Student: Which surface of ImmR, a helix-turn-helix transcriptional regulator from Bacteroidota, is this antibody Fv meant to cover?

Target sequence: METQALKELGRIIREKREEKGLTQIEVADKAELDRNYIGMVERGERNPSYLSLIKIAKGLNITVDQLIKP

Starting binder: VH: QVQLQESGPGLVKPSETLSLTCSVSGASSSRPIWIWIRQPAGKGLEWIGRFHKGAPDAYNPSLRSRVTMSVDTSKNQFSLKLTSVTAADTAVYYCARLEYIKTYGKSEIYWGQGTLVTVSS VL: DIQMTQSPATLSASVGDRVSITCRASQSVDDYLAWYQQKPGKAPKLLIYKASTLQSGVPSRFSGSGSGSEFTLTISSLQPDDFAIYYCQQTDSGIYTFGQGTKVEIK

Computed backbone of the complex, before any changes:
């Protein structure tokens, strides 16, 4: 259940990033996160904190609610 | 110290292919972002395209059908090919490289000095 | 793609003047906006990134402001070294479009 939720979050992040034409490293830089972090989150290998989600959303120039689709 | 230098023929005939190579020294990043930009005489900067290993290439839509980019990692070289050139493609061509700097936790952009390519008979 | 429009196209000013250049984006780019300076025969030099953050080594008389779709580059007291062409560039989307440039020239 947790693994499926993390994979779904990762899929949403990848979708939003690709819509912007950005690489994972570019988003990590914009979000002020470790250069490998976006890749790990997109693959479902990390459970980002809420503050990390805020940083990711900022790096994608979207709102956090766009990452947590009901 | 990261240094970039563009090289290639300064003169290209119309309808032929413009080919440029960007050589880099002093760089340490394994997955930099490589960029081509050009500037016609007396005009503004025009972004051509971006290459990043493991990501889809991005191209200026007006040039997409004519542009190919590639990287030779063993030589640390970034190449541009622009097909079917006309006089409108005469410009100074710059390569640039976005290099992640571990000690600062951020990326820095480096530009080459530029090389003039003239398209003329 | 995101279009960037600068104004004015040319700005005539004297040493010591306070000058401002405006850049407008066709859609919101948040604060993902860079400013470059270019002198004749030289590659562009990054001045400001993320709308207001001064690049290392750039004099403090340069400042950037704005967010969303409208941005301003300000030079508080123009120096002889500042007569150049200035470009904004959006860095929100992966097609990093430039403004058309603003030439700052001696009055």
């Amino acid at each position: 259940m947790e693994t499926q939720a993390l994979k779904e979050l990762g899929r949403i992040i990848r979708e939003k990033r690709e819509e912007k034409g950005l690489t994972q490293i570019e988003v990590a830089d914009k979000a002020e996160l470790d250069r490998n972090y976006i890749g790990m989150v997109e693959r479902g290998e990390r459970n980002p904190s809420y503050l990390s989600l805020i940083k990711i959303a900022k790096g994608l120039n979207i709102t956090v609610d766009q990452l947590i689709k009901p | 110290q990261v240094q970039l230098q563009e090289s290639g023929p300064g003169l290209v005939k119309p309808s032929e292919t413009l080919s440029l190579t960007c050589s880099v020294s002093g760089a340490s990043s394994s997955r930099p972002i490589w960029i081509w930009i050009r500037q016609p005489a007396g005009k503004g900067l025009e972004w051509i395209g971006r290459f990043h290993k493991g990501a889809p290439d991005a191209y200026n839509p007006s040039l997409r059908s004519r542009v190919t980019m590639s990287v030779d990692t063993s030589k640390n070289q970034f190449s541009l090919k622009l097909t079917s050139v006309t006089a409108a493609d005469t410009a100074v061509y710059y390569c640039a490289r976005l290099e992640y700097i571990k000690t600062y936790g951020k990326s820095e952009i480096y530009w080459g000095q530029g090389t003039l390519v003239t398209v003329s008979s | 793609d995101i279009q960037m429009t600068q104004s004015p196209a040319t700005l005539s000013a004297s040493v010591g003047d306070r000058v401002s250049i405006t850049c407008r984006a066709s859609q919101s780019v948040d604060d993902y906006l860079a400013w470059y300076q270019q002198k004749p025969g030289k590659a562009p030099k990054l001045l400001i990134y993320k709308a207001s953050t001064l690049q290392s080594g750039v004099p403090s008389r340069f400042s950037g402001s704005g967010s969303g779709s409208e941005f301003t580059l300000t030079i508080s007291s123009l120096q002889p070294d500042d007569f150049a062409i200035y470009y904004c560039q959006q860095t929100d989307s992966g097609i990093y479009t430039f403004g058309q440039g603003t030439k700052v020239e001696i009055k």

Tutor: A patch of helices and adjoining loops, running from R17 to R35 and from K58 to N61, that mixes positive and negative charges. Every structure and binding effect here is a computational prediction, with no experimental measurement behind it. Binder residues carry HC or LC for the heavy or light chain, and unprefixed residues are the target's. Numbering is sequential along each chain, not by an antibody scheme. Each design is compared with the reference, our best so far, beginning with the starting binder, which has no reliable pose.

Student: How does HC A58V + HC S107I + LC Y32N change affinity for the target?

Tutor: It probably lowers it. HC CDR2 and CDR3 gain greasier side chains while LC CDR1 loses a ring, but neither version docks convincingly, so contacts cannot tell us why.

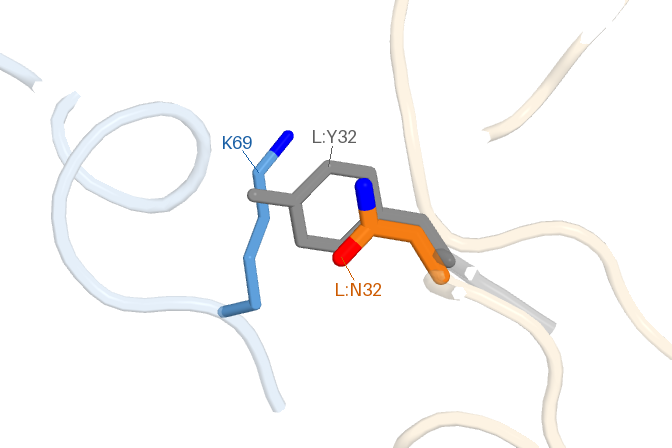
LC Y32N near target K69, with the old binder laid onto the new pose; the old side chain is gray, the new one orange and target residues blue. Here and below, any dashes link polar atoms that lie close in one sampled model; the text goes by what most predictions agree on, which may be fewer bonds.

Student: How is the thermodynamic favourability of binding affected by HC K106H + HC S107H + LC D92S?

Tutor: It is predicted to go down. The CDR3 loops gain histidines and give up a lysine and an aspartate, and the binder's placement stays uncertain.

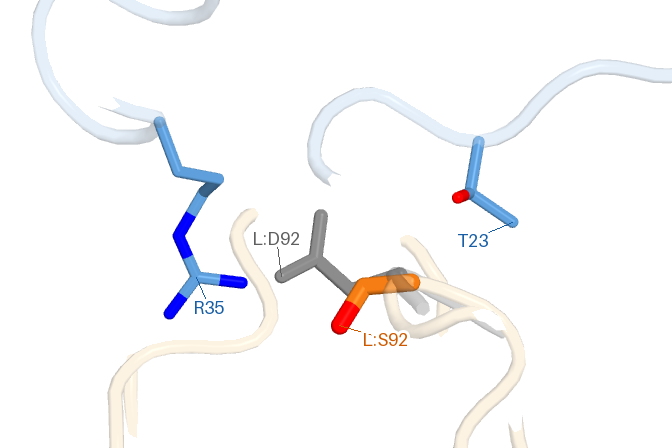
LC D92S with target T23 and R35, the old binder overlaid on the new pose.

Student: Could you help me understand the effect of LC S28Y + LC G94D on how well the binder recognises the target?

Tutor: Predicted recognition suffers. A ring enters LC CDR1 and an acid replaces a flexible glycine in LC CDR3, with no trustworthy pose to interpret.

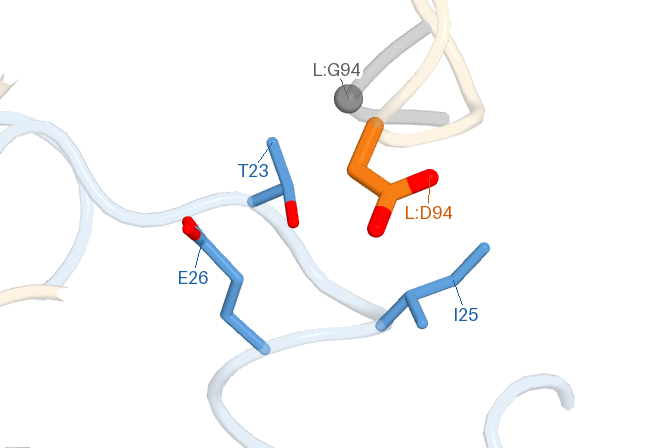
LC G94D with target T23, I25 and E26, the old binder overlaid on the new pose.

Student: Pick the word for binding with LC V29I + LC S93L: stronger or weaker?

Tutor: Weaker, as modelled. Extra hydrophobic bulk in these loops does not settle the binder anywhere, and the starting sequence remains the reference.

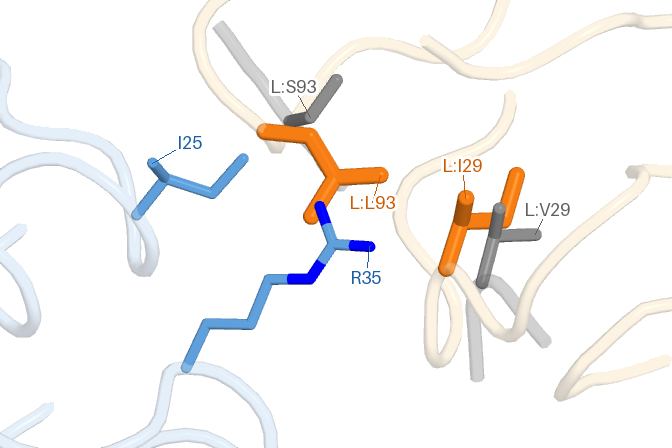
LC V29I + LC S93L with target I25 and R35, the old binder overlaid on the new pose.

Student: What does HC A55V + LC Y32W do to affinity?

Tutor: It probably raises it greatly, and this becomes the reference. A credible pose appears. LC W32, in CDR1, lies against K30, K58 and G59 and hydrogen-bonds to the K58 backbone. Tryptophan offers a broad face for the hydrocarbon stems of lysines, plus a ring NH to donate. HC V55, in CDR2, makes no lasting contact here, so I suspect the tryptophan matters more, though the mutations arrive together.

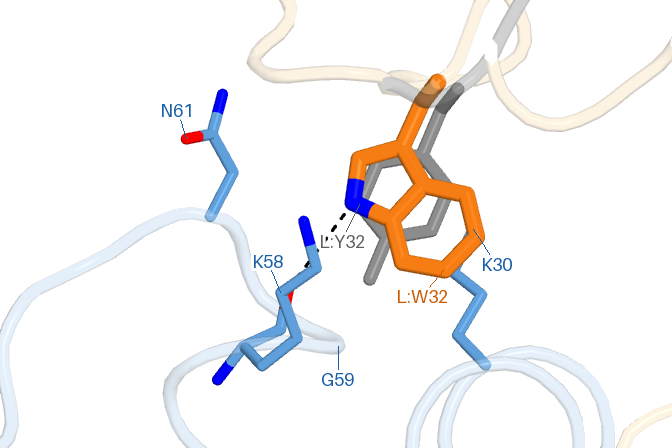
LC Y32W with target K30, K58, G59 and N61.

Student: How does the favourability of binding respond to HC K53S + HC Y100D + LC Y96H?

Tutor: It falls steeply in the prediction. HC Y100, in CDR3, trades packing on I25 for an aspartate's salt bridge with R35. LC Y96, also in a CDR3, rests on L22 and hydrogen-bonds to E26, whereas histidine only grazes E26. HC position 53 loses a faint touch on Q24. An exposed salt bridge apparently cannot repay these losses.

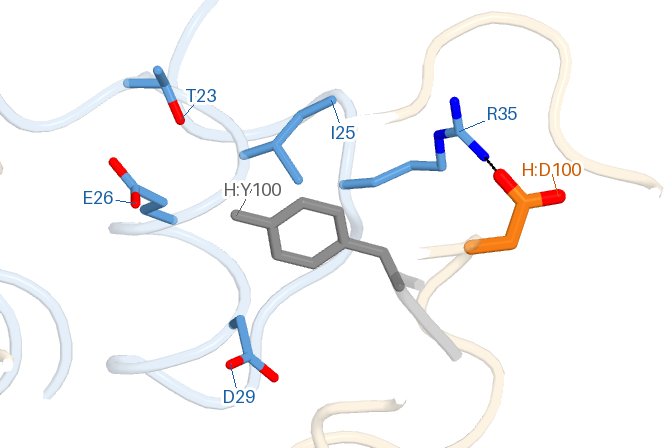
HC Y100D with target T23, I25, E26, D29 and R35.

Student: What happens to recognition with HC K102Y + LC G94S?

Tutor: It is expected to suffer. HC position 102, in CDR3, goes from no stable contact to leaning on R35. LC S94 keeps the glycine's backbone hydrogen bond with K20 and adds packing on G21. Both look like gains, so the contacts leave this result unexplained.

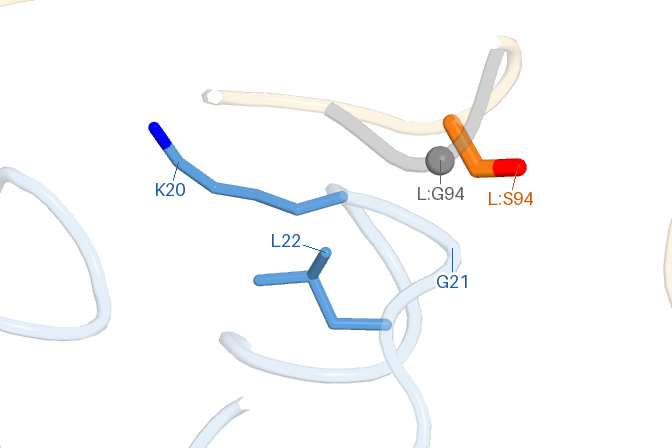
LC G94S with target K20, G21 and L22.

Student: Is binding stronger or weaker with HC Y100V + HC K106V?

Tutor: Much weaker, by prediction. In the reference, HC Y100 covers I25 and HC K106 just brushes D29; with the valines, the pose becomes unreliable. Both designs that replace HC Y100 fare badly, suggesting that its ring matters, although neither changes it alone.

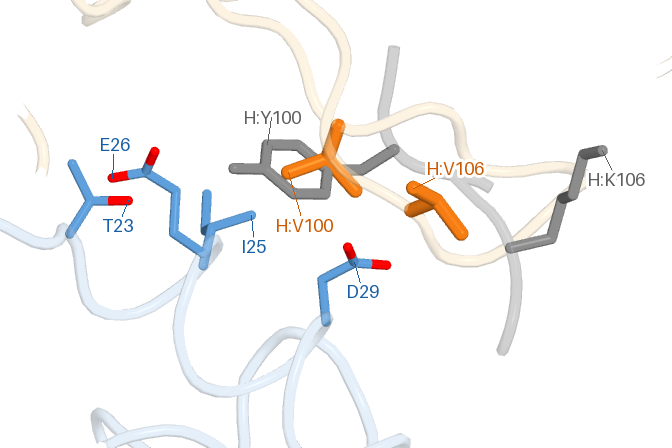
HC Y100V + HC K106V with target T23, I25, E26 and D29.

Student: How does affinity change with HC R50N + LC S28G?

Tutor: It probably drops sharply, and the binder again has no dependable placement. HC R50, in CDR2, forms a salt bridge with E26 and a hydrogen bond to the G21 backbone; asparagine lacks both the charge and the reach. LC S28 bonds to N61 through its backbone, which glycine could still do, though it may loosen the loop.

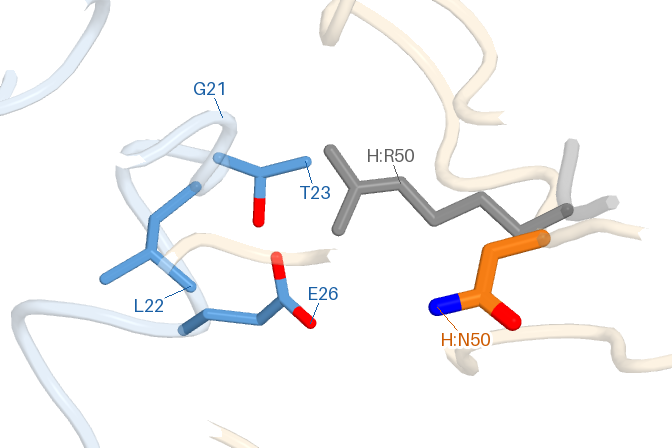
HC R50N with target G21, L22, T23 and E26, the variant overlaid on the reference pose.

Student: Where does LC W32Y + LC D92Y take the favourability of binding?

Tutor: Far down, as computed, and the pose is no longer credible. The tryptophan that spans K30, K58 and G59 reverts to a smaller ring. LC D92, in CDR3, pairs with K20 and both packs and hydrogen-bonds with N61; tyrosine brings bulk without the negative charge. Either loss could be responsible.

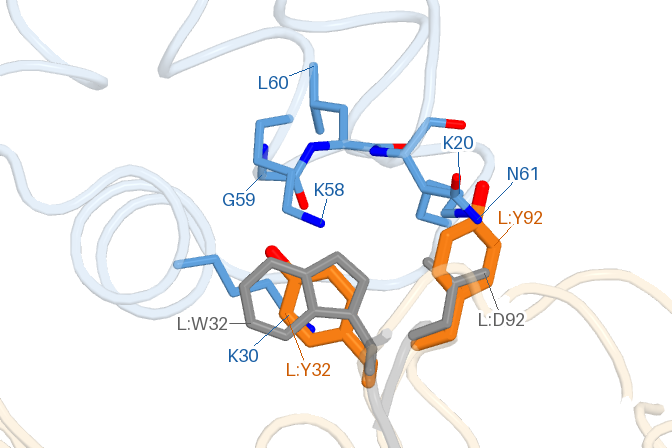
LC W32Y + LC D92Y with target K20, K30, K58, G59, L60 and N61, the variant overlaid on the reference pose.

Student: How well does the binder recognise the target with LC D31V + LC G94A?

Tutor: Predicted recognition improves, making this the reference. LC position 31 gives up its salt bridge with K58 and merely skims that lysine, but neighbouring LC D30 now packs on it. LC A94 retains the backbone bond with K20 and adds packing on G21, while LC S93 settles against K20 and LC Y96 against E26. A snugger fit may outweigh the lost ion pair. Still, serine at LC position 94 makes the same contacts in a poorer design, so I cannot credit the alanine alone.

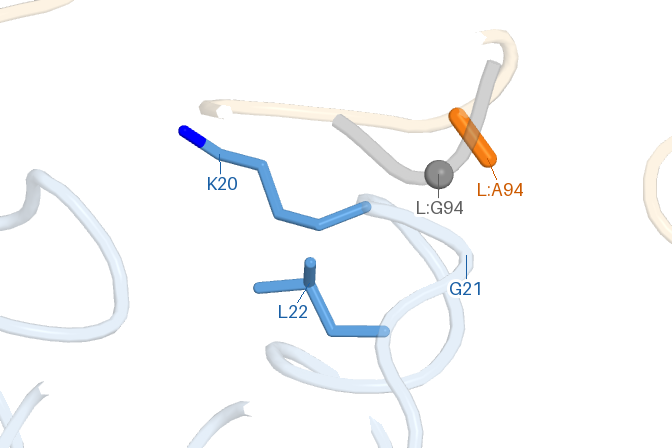
LC G94A with target K20, G21 and L22.

Student: Stronger or weaker binding for HC S107D + LC D92S?

Tutor: Weaker, in the model. HC S107, in CDR3, hydrogen-bonds to D29 through side chain and backbone. Aspartate, possibly repelled by D29, pairs with R35 instead. Serine at LC position 92 loses the K20 salt bridge and N61 hydrogen bond, leaving only glancing contacts, and LC D30 stops packing on K58 and N61. Again a bridge to R35 seems a poor exchange.

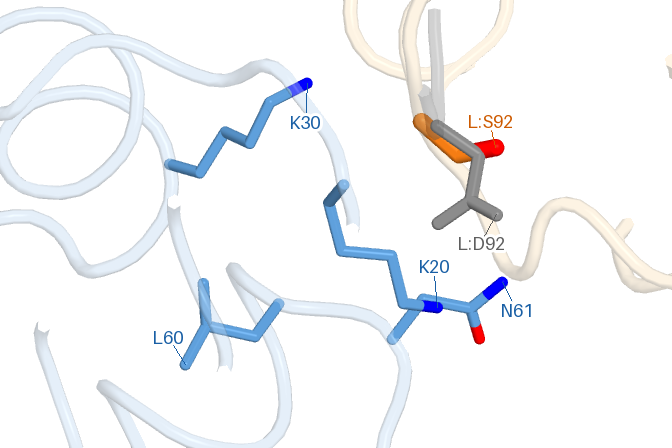
LC D92S with target K20, K30, L60 and N61.

Student: What is the effect of LC V31S + LC Y96E on affinity?

Tutor: It probably lowers it a great deal, and the pose shifts. LC position 31 loses its light touch on K58. LC Y96 packs on L22 and E26 and hydrogen-bonds to E26, but glutamate holds on to nothing, plausibly because it brings acid towards acid. The bond from HC S107 to D29, the packing of LC D30 on K58 and the salt bridge from LC K50 to E32 also disappear.

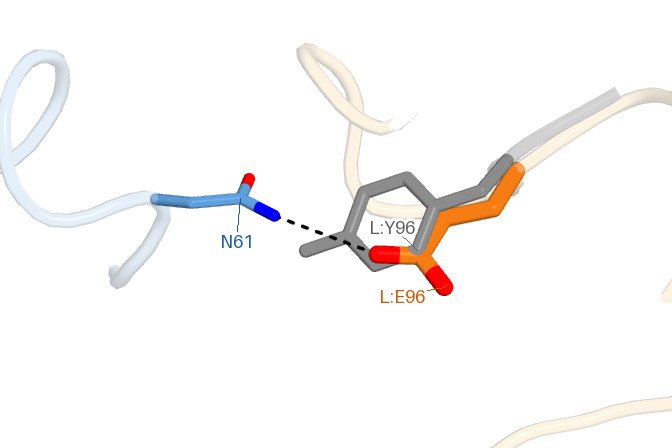
LC Y96E with target N61, the old binder overlaid on the new pose.

Student: How is the favourability of binding affected by HC I33V + HC A58Y + LC S93D?

Tutor: It is predicted to go up, and this becomes the reference. HC position 33, in CDR1, eases from packing on T23 and E26 to skimming them, while HC L98 gains contact with E26. HC Y58 reaches G21, which alanine does not; glycine leaves room for a ring to approach the backbone. LC D93 packs on K20 as serine does, perhaps with added charge attraction. These gains seem to outweigh the contacts lost between HC R50 and G21, LC D30 and K58, and LC Y96 and L22.

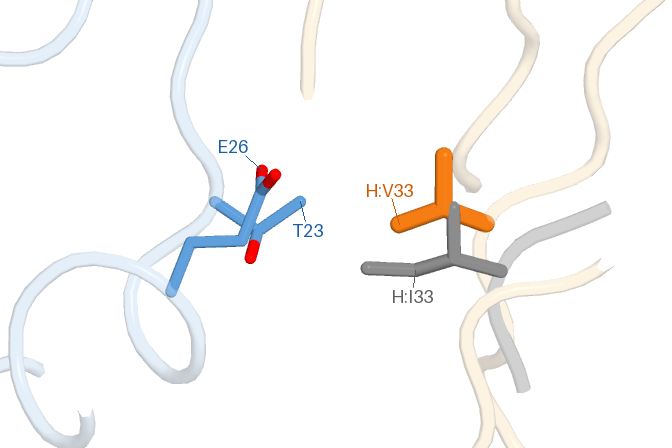
HC I33V with target T23 and E26.

Student: And how does recognition fare with HC V55A + HC Y58A + HC L98D?

Tutor: It is expected to suffer badly. HC position 55 packs on T23 as either valine or alanine, but HC A58 cannot reach G21. HC D98, in CDR3, loses leucine's contact with E26, perhaps through repulsion. HC Y100 leaves R35, its packing partner in this reference, and HC S107 lets go of D29. HC R50 regains its G21 bond and HC H52 engages T23 and I25, apparently without compensating.

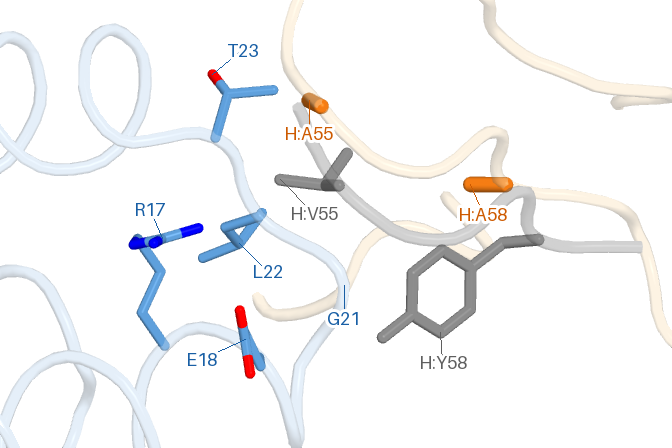
HC V55A + HC Y58A with target R17, E18, G21, L22 and T23.

Student: Which design comes out best overall?

Tutor: The one carrying HC I33V + HC A55V + HC A58Y + LC D31V + LC Y32W + LC S93D + LC G94A. Its interface is confidently modelled, and it is predicted to bind far better than the start.

Final binder: VH: QVQLQESGPGLVKPSETLSLTCSVSGASSSRPVWIWIRQPAGKGLEWIGRFHKGVPDYYNPSLRSRVTMSVDTSKNQFSLKLTSVTAADTAVYYCARLEYIKTYGKSEIYWGQGTLVTVSS VL: DIQMTQSPATLSASVGDRVSITCRASQSVDVWLAWYQQKPGKAPKLLIYKASTLQSGVPSRFSGSGSGSEFTLTISSLQPDDFAIYYCQQTDDAIYTFGQGTKVEIK

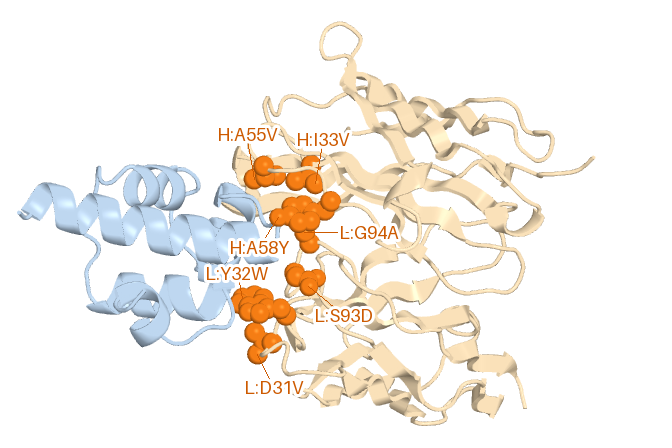
The whole final complex, with the target pale blue, the binder pale orange and side chains that differ from the start shown as orange spheres.

Student: So what does this target want from a binder?

Tutor: The predictions favour tryptophan at LC position 32, over K30, K58 and G59, and complementary charges around it: LC D92 for K20, LC D30 for K58 and LC K50 for E32. E26 suits the positive HC R50, the donor LC Y96 and the nonpolar HC L98, while D29 suits a small donor, HC S107. The G21 to T23 loop takes packing from HC Y58, LC A94, HC H52 and HC V55, and HC Y100 supplies a ring near I25 or R35.

They disfavour acids at LC position 96 or HC positions 98 and 107, which face E26 and D29, as well as shrinking the contacting rings or removing the charge of HC R50 or LC D92. Salt bridges to R35 do not appear worth the contacts they replace. Since every design combines mutations, each preference remains an inference.